Binder design review: S-protein homolog 5-like from Prosopis cineraria

This site on the S-protein homolog 5-like of Prosopis cineraria poses a mixed chemical problem. Its strands expose aromatic and aliphatic side chains beside charged ones, while the surrounding loops offer prolines and backbone groups. A binder has to cover the greasy surfaces without leaving their polar neighbours buried and unpaired.

Target sequence: MEPLILLLLAWATLIVERHEALFLFPGVPPKTIVQIINNITDPPQDLTLHCKSKDDDLGEHTISVGGKYEFIFRPNVLKPVTLFFCNFRWPSDTSFHYFDIYIQKRDEDSCLDKDVTLCYWKIWKGGACKYDKDLKTYTNCYPWNPAPAIVASSVINTSFI

Starting minibinder, 81 residues: QQKYPQMTEAQWDEYAKLAQELLEVMYALEEHAKLVRKEEEEEEEEEDEEEEDEEEENEAFTAKALKRAEDLEEKMEEIAQ

Modelled complex:
């Protein structure tokens, strides 16, 4: 078999594999960036945070007031069940404060949508405030997770509308 | 101000696994509800005598999934005490 024919067959298989992969996963969600800003200002303090998902441990990070921590991922394409959850603490209150920083059903359509999805958060002592893309301000505020049932209630309410 | 539960690293890991499973159960309930509505629309066009058996199966699925969701919430609440 001529070498040229072998090269054409190899290219054909690569083209088919690329086309099949693209066809099998149409509409892959864009990358998502979660940005967390330390807005603990009264008094200004370092914020220590630790974020995880089922599959990823993003490690512990300490950021100065006005500083930021970012991470990037692709949300689940098959099921809208991607979850990132965090604990937060600062010197004047070293107890862990918990918040689900990304819940796919809650967040994927409400974040800023450009070339990538941008989910911006400011952390304060009472909880987390999300950037509202329509009001262009950090006005969508959530308290710290008070109990496990709050996460389930949010999912139930979202699921049955 | 509300007091927040303190968890060990192991408790937090277990809480996270339960939360992820709960999201998947709730997603399955949502998808099941969409399927039932679609089937009801199709049954207006095609009537048969198996409709009662399908309703019992749909109710059993929903009851089982809701029971699992409740069990998951109870476990998560126990960890977060």
């Amino acid at each position: 078999m001529e070498p040229l024919i072998l090269l054409l067959l190899a290219w054909a298989t690569l083209i088919v594999e690329r086309h099949e992969a693209l066809f099998l996963f149409p509409g892959v969600p864009p990358k998502t960036i979660v940005q967390i800003i330390n807005n603990i200002t009264d008094p200004p303090q370092d914020l220590t945070l630790h974020c995880k998902s089922k599959d990823d441990d993003l490690g512990e990070h300490t950021i100065s007031v006005g500083g930021k921590y970012e991470f990037i991922f692709r949300p689940n394409v098959l099921k809208p069940v991607t979850l990132f959850f965090c604990n937060f603490r600062w010197p004047s209150d070293t107890s862990f404060h918990y918040f689900d920083i990304y819940i796919q059903k809650r967040d994927e359509d409400s974040c800023l949508d450009k070339d990538v999805t941008l989910c911006y958060w400011k952390i304060w002592k009472g909880g987390a405030c999300k950037y509202d893309k329509d009001l262009k301000t950090y006005t969508n505020c959530y308290p710290w997770n008070p109990a496990p049932a709050i996460v389930a209630s949010s999912v139930i309410n979202t699921s049955f509308i | 101000q509300q007091k927040y539960p303190q968890m060990t690293e192991a408790q937090w890991d277990e809480y996270a696994k339960l939360a992820q499973e709960l999201l998947e159960v709730m997603y399955a309930l949502e998808e099941h509800a969409k399927l039932v509505r679609k089937e009801e629309e199709e049954e207006e066009e095609e009537e048969d005598e198996e409709e009662e058996d399908e309703e019992e199966e749909n109710e059993a699925f929903t009851a089982k999934a809701l029971k699992r969701a409740e069990d998951l919430e109870e476990k998560m609440e126990e960890i977060a005490q």

Every structure and binding outcome here is computed, and none comes from measurement. Each design applies its swaps to the parent, meaning the best binder so far.

1. Q6Y+L23M+E24W is predicted to weaken binding greatly. In the parent, loop residue Q6 hydrogen-bonds to the backbone of target F96, while L23 and E24 on helix 1 rest against target L83 and V81. The variant has no reliable placement, so the damage cannot be traced to one swap. The starting binder remains the parent.

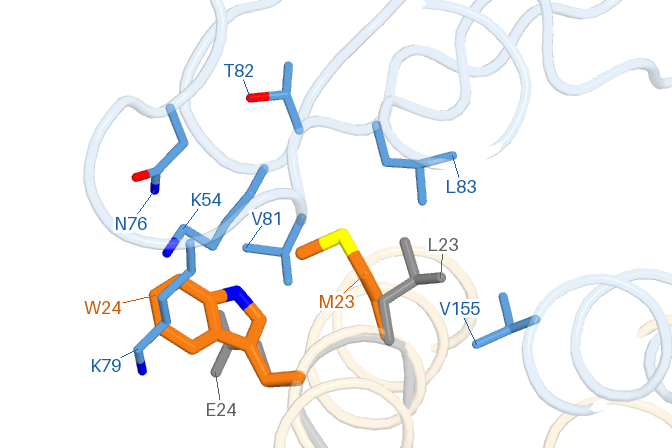
E24W and L23M are laid onto the parent's pose near target K79, V81 and L83, with old side chains gray, new ones orange and target residues blue. Dashes in these pictures mark polar contacts in a single prediction; the text follows the consensus of the predictions, so the two can differ.

2. Y27W yields a binder expected to grip the target more firmly than the parent does. Both rings, projecting from helix 1, lie against target loop residues K79, P80 and V81. With the partners unchanged, the larger indole probably covers the same nonpolar patch more fully. Y27W is carried forward.

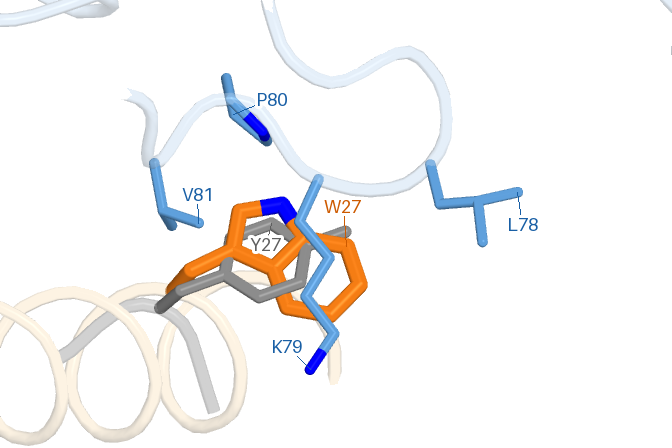
Y27W is shown with target L78, K79, P80 and V81.

3. Modelling estimates that Y15E+L23F+E73Y+M76R sharply diminishes binding. Y15 leans on target P148, which E15 only grazes. F23 keeps target L83 but loses V81, Y73 gives up target A152, and R76 merely brushes target P148 and V151. The binder shifts, and M26 leaves target V155. Thinner packing at several points is a plausible cause, and the swaps are dropped.

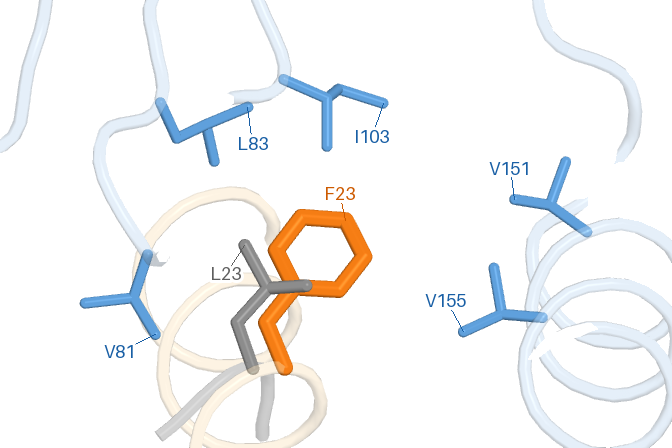
L23F is shown with target V81, L83, I103, V151 and V155.

4. Summary for Q6E+Q20L+E30A: a large predicted setback. All three original side chains have polar partners: Q6 bonds to the backbone of target F96, Q20 to that of target V81, and E30 forms a salt bridge with target K105. Leucine and alanine cannot supply such links, which may be why no dependable pose emerges. The parent stands.

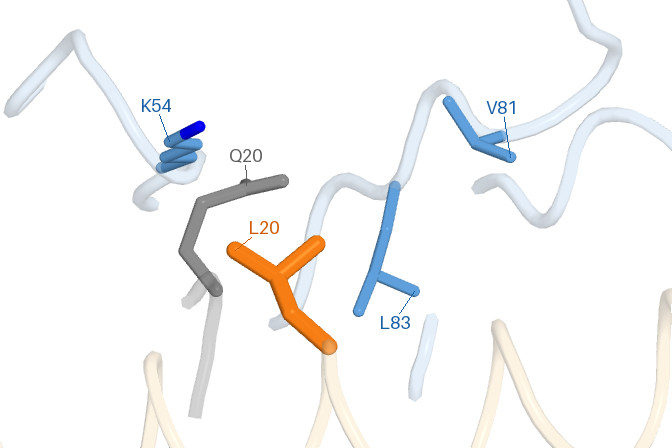
Q20L is shown with target K54, V81 and L83.

5. Q6W+Y15A+Q20T+L23T greatly weakens predicted binding. The swaps replace both glutamines that bond to the target backbone, remove the ring lying on target P148, and put a small polar residue where leucine covers target V81 and L83. Any of these could matter, but the pose is too uncertain to tell. None is kept.

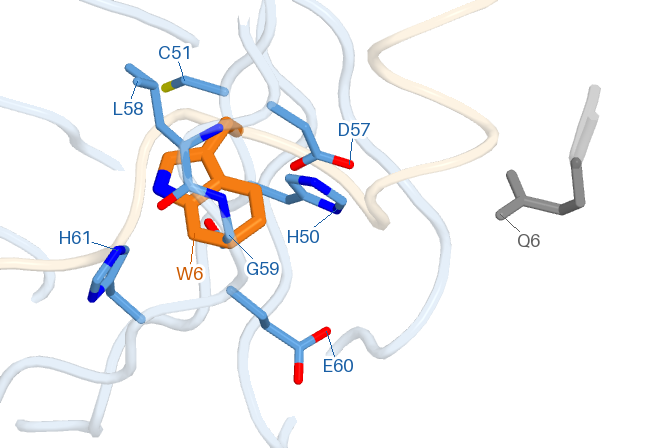
Q6W is laid onto the parent's pose, with target H50, D57, E60 and H61 drawn.

6. Q6E+W12F+D13S yields a binder modelled to grip less firmly than the parent. E6 touches target F96 without the backbone hydrogen bond, consistent with a carboxylate having no hydrogen to donate. S13 trades the salt bridge to target K52 for a hydrogen bond. F12 retains all of tryptophan's partners on the target strands, so the polar losses look the likelier cause, though no swap is isolated. The parent is retained.

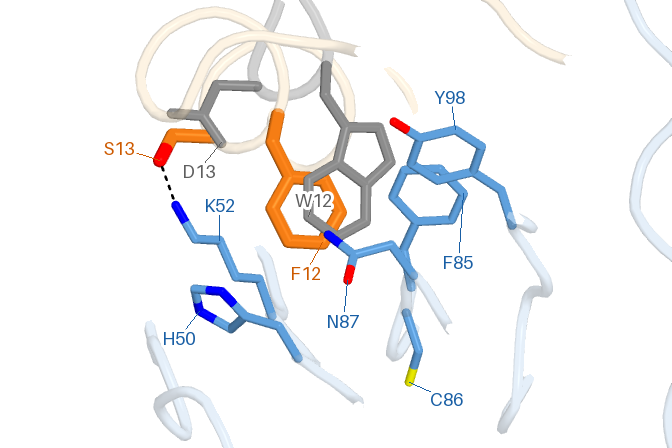
W12F and D13S are shown with target H50, K52, F85, N87 and Y98.

7. Modelling estimates that E77Q diminishes binding. Neither side chain at this helix 2 position holds a steady contact with the target, and binder P5 even gains a hydrogen bond from its backbone to target Y98. The contacts do not explain the decline, and the parent is unchanged.

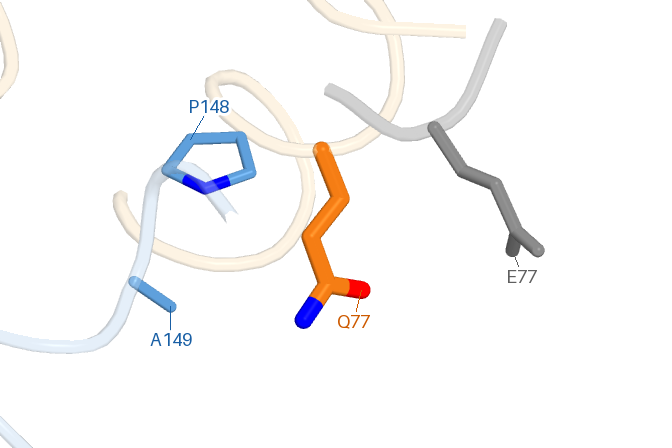
E77Q is shown with target P148 and A149.

8. Summary for E9D+L22V+A80V: a predicted setback. The shorter D9 loses the salt bridge to target K52, though it also escapes the like charge of target D57. V22 still meets target V151, and V80 reaches target P148. Meanwhile binder Q6 loses its hold on target S95 and F96. The lost polar links may outweigh the added packing, and the swaps are discarded.

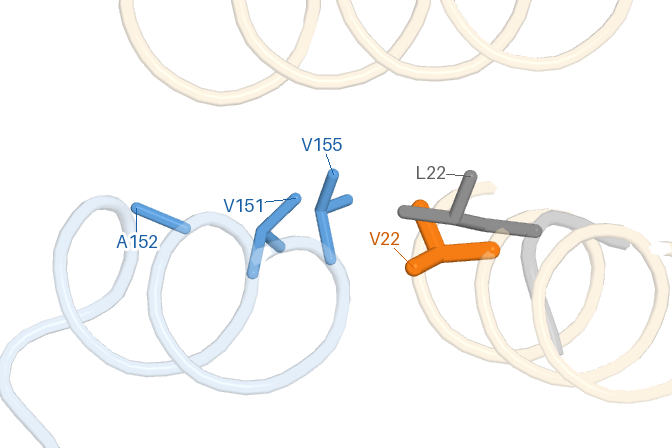
L22V is shown with target V151, A152 and V155.

9. W12N+Q20V+E73R is predicted to weaken binding. W12 spans target H50, K52, F85, C86, N87 and Y98, whereas the small, polar N12 finds no lasting partner. V20 lacks the bond to the backbone of target V81 and sits by target H50 and K52, while R73 loses target A152. The binder adopts a different pose, plausibly because its anchors are gone. The parent stays.

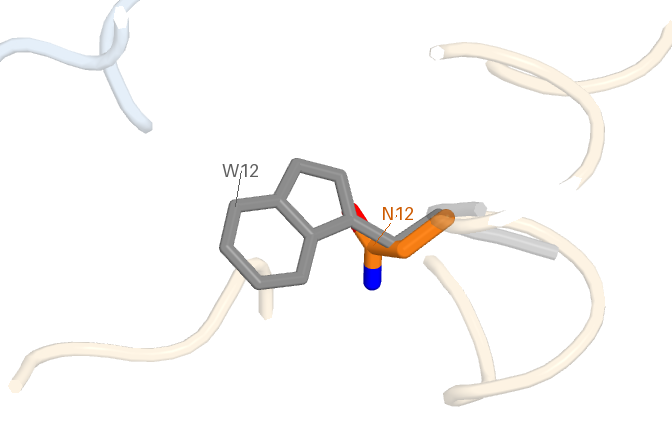
W12N is shown with the parent laid onto the new pose and no target residue close enough to draw.

10. Q6L+L22V+L23Y+M76I yields a binder expected to grip far less firmly than the parent. Leucine cannot reproduce the side-chain hydrogen bond from Q6 to target F96, and tyrosine may be too bulky where L23 meets target V81 and L83. The other two swaps alter residues near target V151 and P148. Without a trustworthy pose these explanations are conjecture, and nothing is carried forward.

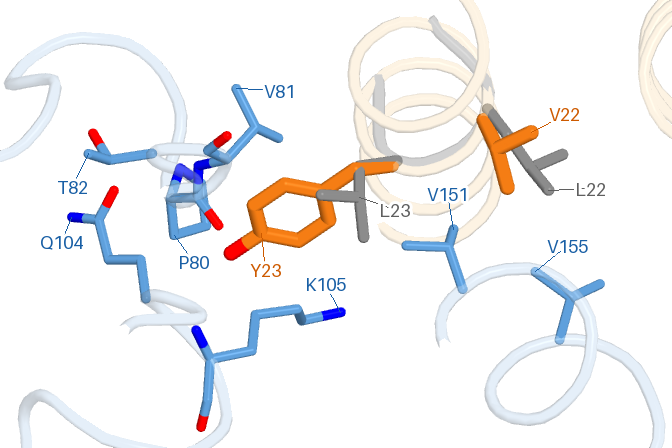
L23Y and L22V are laid onto the parent's pose near target V81, K105, V151 and V155.

11. Summary for Y4M+Q6N+E77Q: a large predicted improvement. Y4 lies along target W144, N145 and P146; M4 instead meets target Y98 and pairs backbone to backbone with target N145. N6 preserves the amide bond to the backbone of target F96. Q77 now touches target P148 and hydrogen-bonds to the backbone of target A149. As the pose shifts, binder Q2 gains a hydrogen bond to target A147, and K3 bonds to target S95 and F96. The N-terminal loop appears to seat more closely. Since E77Q alone is unfavourable in design 7, any benefit from it probably depends on its companions. All three swaps enter the parent.

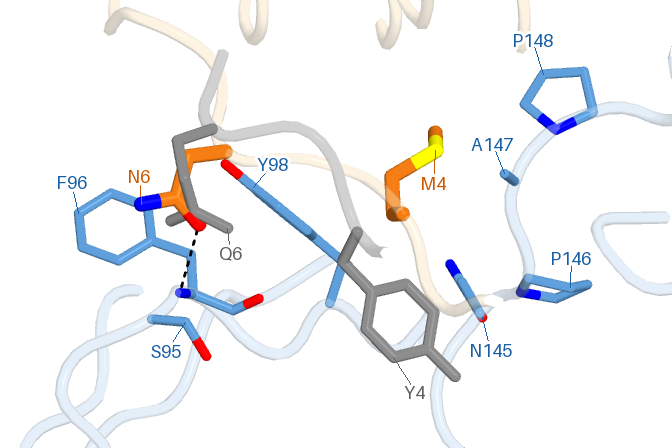
Y4M and Q6N are shown with target S95, F96, Y98 and N145 through P148.

12. Modelling estimates that K3Q+Y15R+E24Y diminishes binding. R15 gains a salt bridge to target D100, and Y24 reaches target K79 as well as V81. However, Q3 loses the lysine's hydrogen bonds to target S95 and F96, the binder shifts, and Q2 and M4 lose their backbone pairings. Loosening of this loop may cost more than the helix gains. The swaps are not kept.

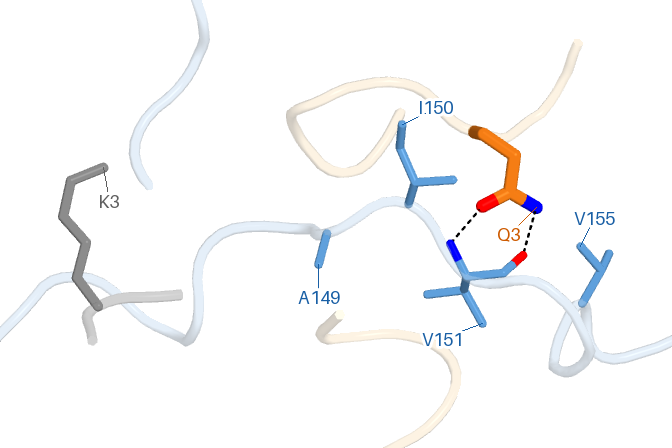
K3Q is shown with the parent laid onto the new pose, alongside target A149, I150, V151 and V155.

13. W12F+A19H+K38I+E46D is predicted to strengthen binding. F12 again keeps the tryptophan's partners. Where A19 touches target F160, H19 lies against target L83 and F85 and hydrogen-bonds to target D100. Neither position 38 nor 46 engages the target steadily, before or after. The pose shifts, with the N-terminal loop exchanging some hydrogen bonds for others. A polar ring suits a greasy patch bordered by an acid, making H19 a plausible contributor, although it is never tested alone. All four swaps are carried forward.

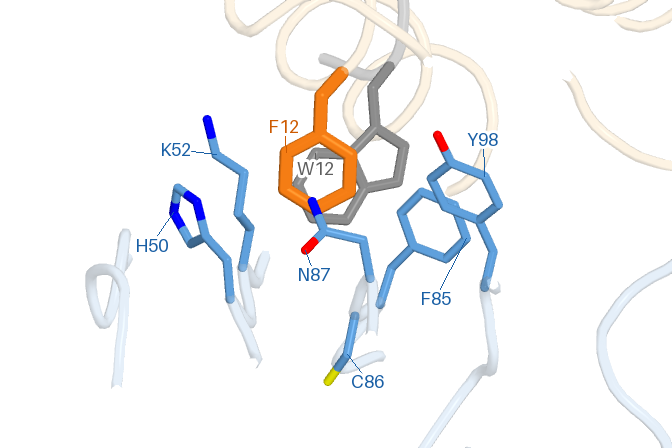
W12F is shown with target H50, K52, F85, C86, N87 and Y98.

14. K3Q+E9D+M26Q yields a binder expected to grip about as firmly as the parent. Q3 loses the hydrogen bond to target S95, and Q26 gives up methionine's contact with target A152, V155 and I156, while binder E73 picks up target V151. E9 has no steady partner in this parent, which may be why shortening it is tolerated here. The lost contacts seem dispensable or compensated. The parent remains.

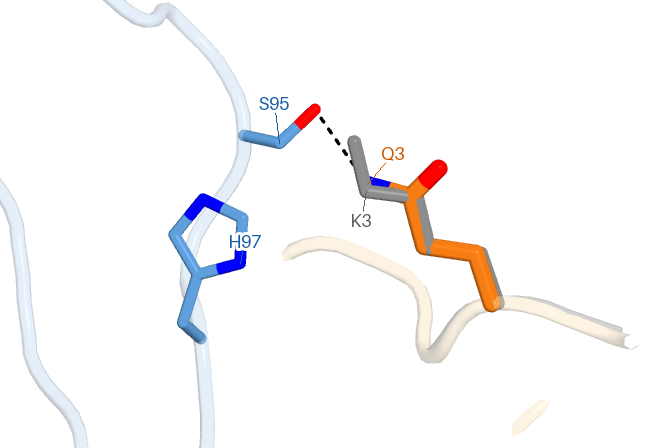
K3Q is shown with target S95 and H97.

15. Modelling estimates that A16G diminishes binding. The alanine methyl sits against target F85, whereas glycine only skims target L83, F85 and Y98. The binder shifts, and its Q1, Q2 and M4 lose contacts with target P146 and A147. Removing a snug methyl and making helix 1 more flexible could both contribute. Alanine stays.

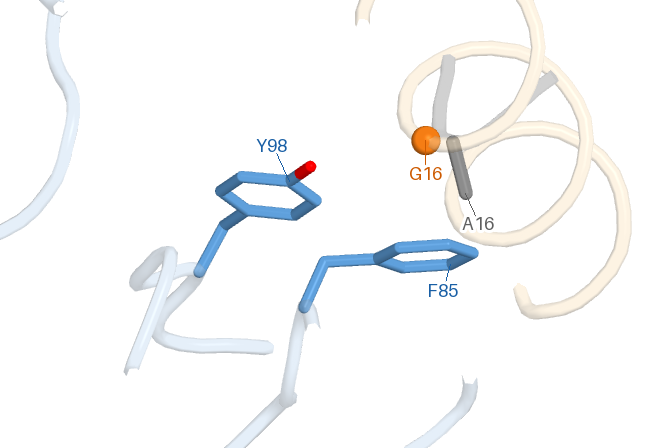
A16G is shown with the parent laid onto the new pose, beside target F85 and Y98.

16. Summary for K3Q: a roughly neutral change in predicted binding. The lysine's hydrogen bond to target S95 gives way to glancing contact with target S95, H97 and A147. This single swap agrees with design 14 in suggesting that the bond adds little in this parent, which keeps K3.

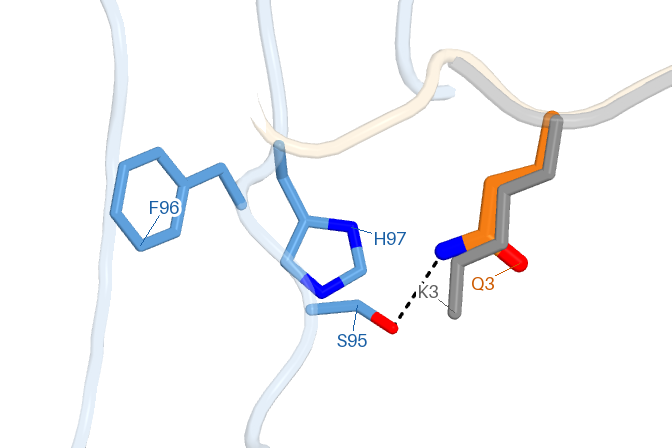
K3Q is shown with target S95, F96 and H97.

The best binder overall is design 13, which carries Y4M+Q6N+W12F+A19H+Y27W+K38I+E46D+E77Q. It is predicted to bind far better than the starting binder, and its interface is modelled with confidence.

Final sequence: QQKMPNMTEAQFDEYAKLHQELLEVMWALEEHAKLVRIEEEEEEEDEDEEEEDEEEENEAFTAKALKRAEDLEEKMQEIAQ

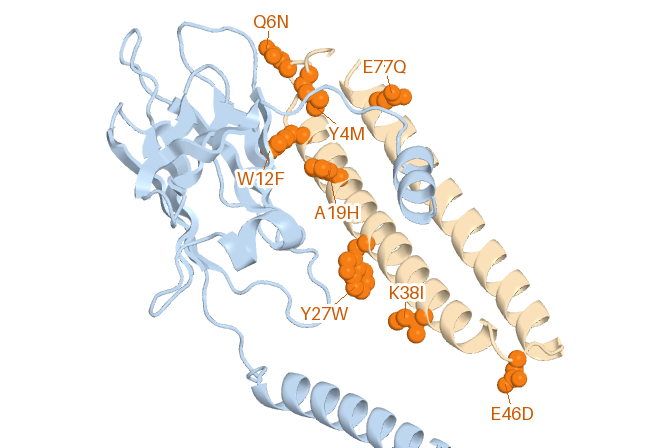
The final complex shows the target in pale blue and the binder in pale orange, with side chains that differ from the start as orange spheres.

The predictions favor a binder whose first helix covers the target's strands and neighbouring loop. Position 12 calls for an aromatic ring against target H50, F85 and Y98, with phenylalanine and tryptophan reaching the same partners. Single swaps support alanine over glycine at 16, against target F85, and tryptophan over tyrosine at 27, against target K79 to V81. Grouped swaps give less direct support to histidine at 19 near target D100, glutamine at 20 for the backbone of target V81, leucine at 23, and acids at 13 and 30 facing target K52 and K105.

They also favor an N-terminal loop hydrogen-bonded to the target backbone, with methionine at 4 and a neutral amide at 6 reaching target F96. In that setting, glutamine at 77 lets helix 2 engage target P148. Positions 3, 9 and 26 tolerate the swaps tried in the final binder. The predictions argue against losing the ring at 12 or the amides at 6 and 20, and against gaining a helix contact at the cost of unseating the loop. Every design that replaces Y15 or L23 is also predicted to bind less well, although neither residue is ever changed alone.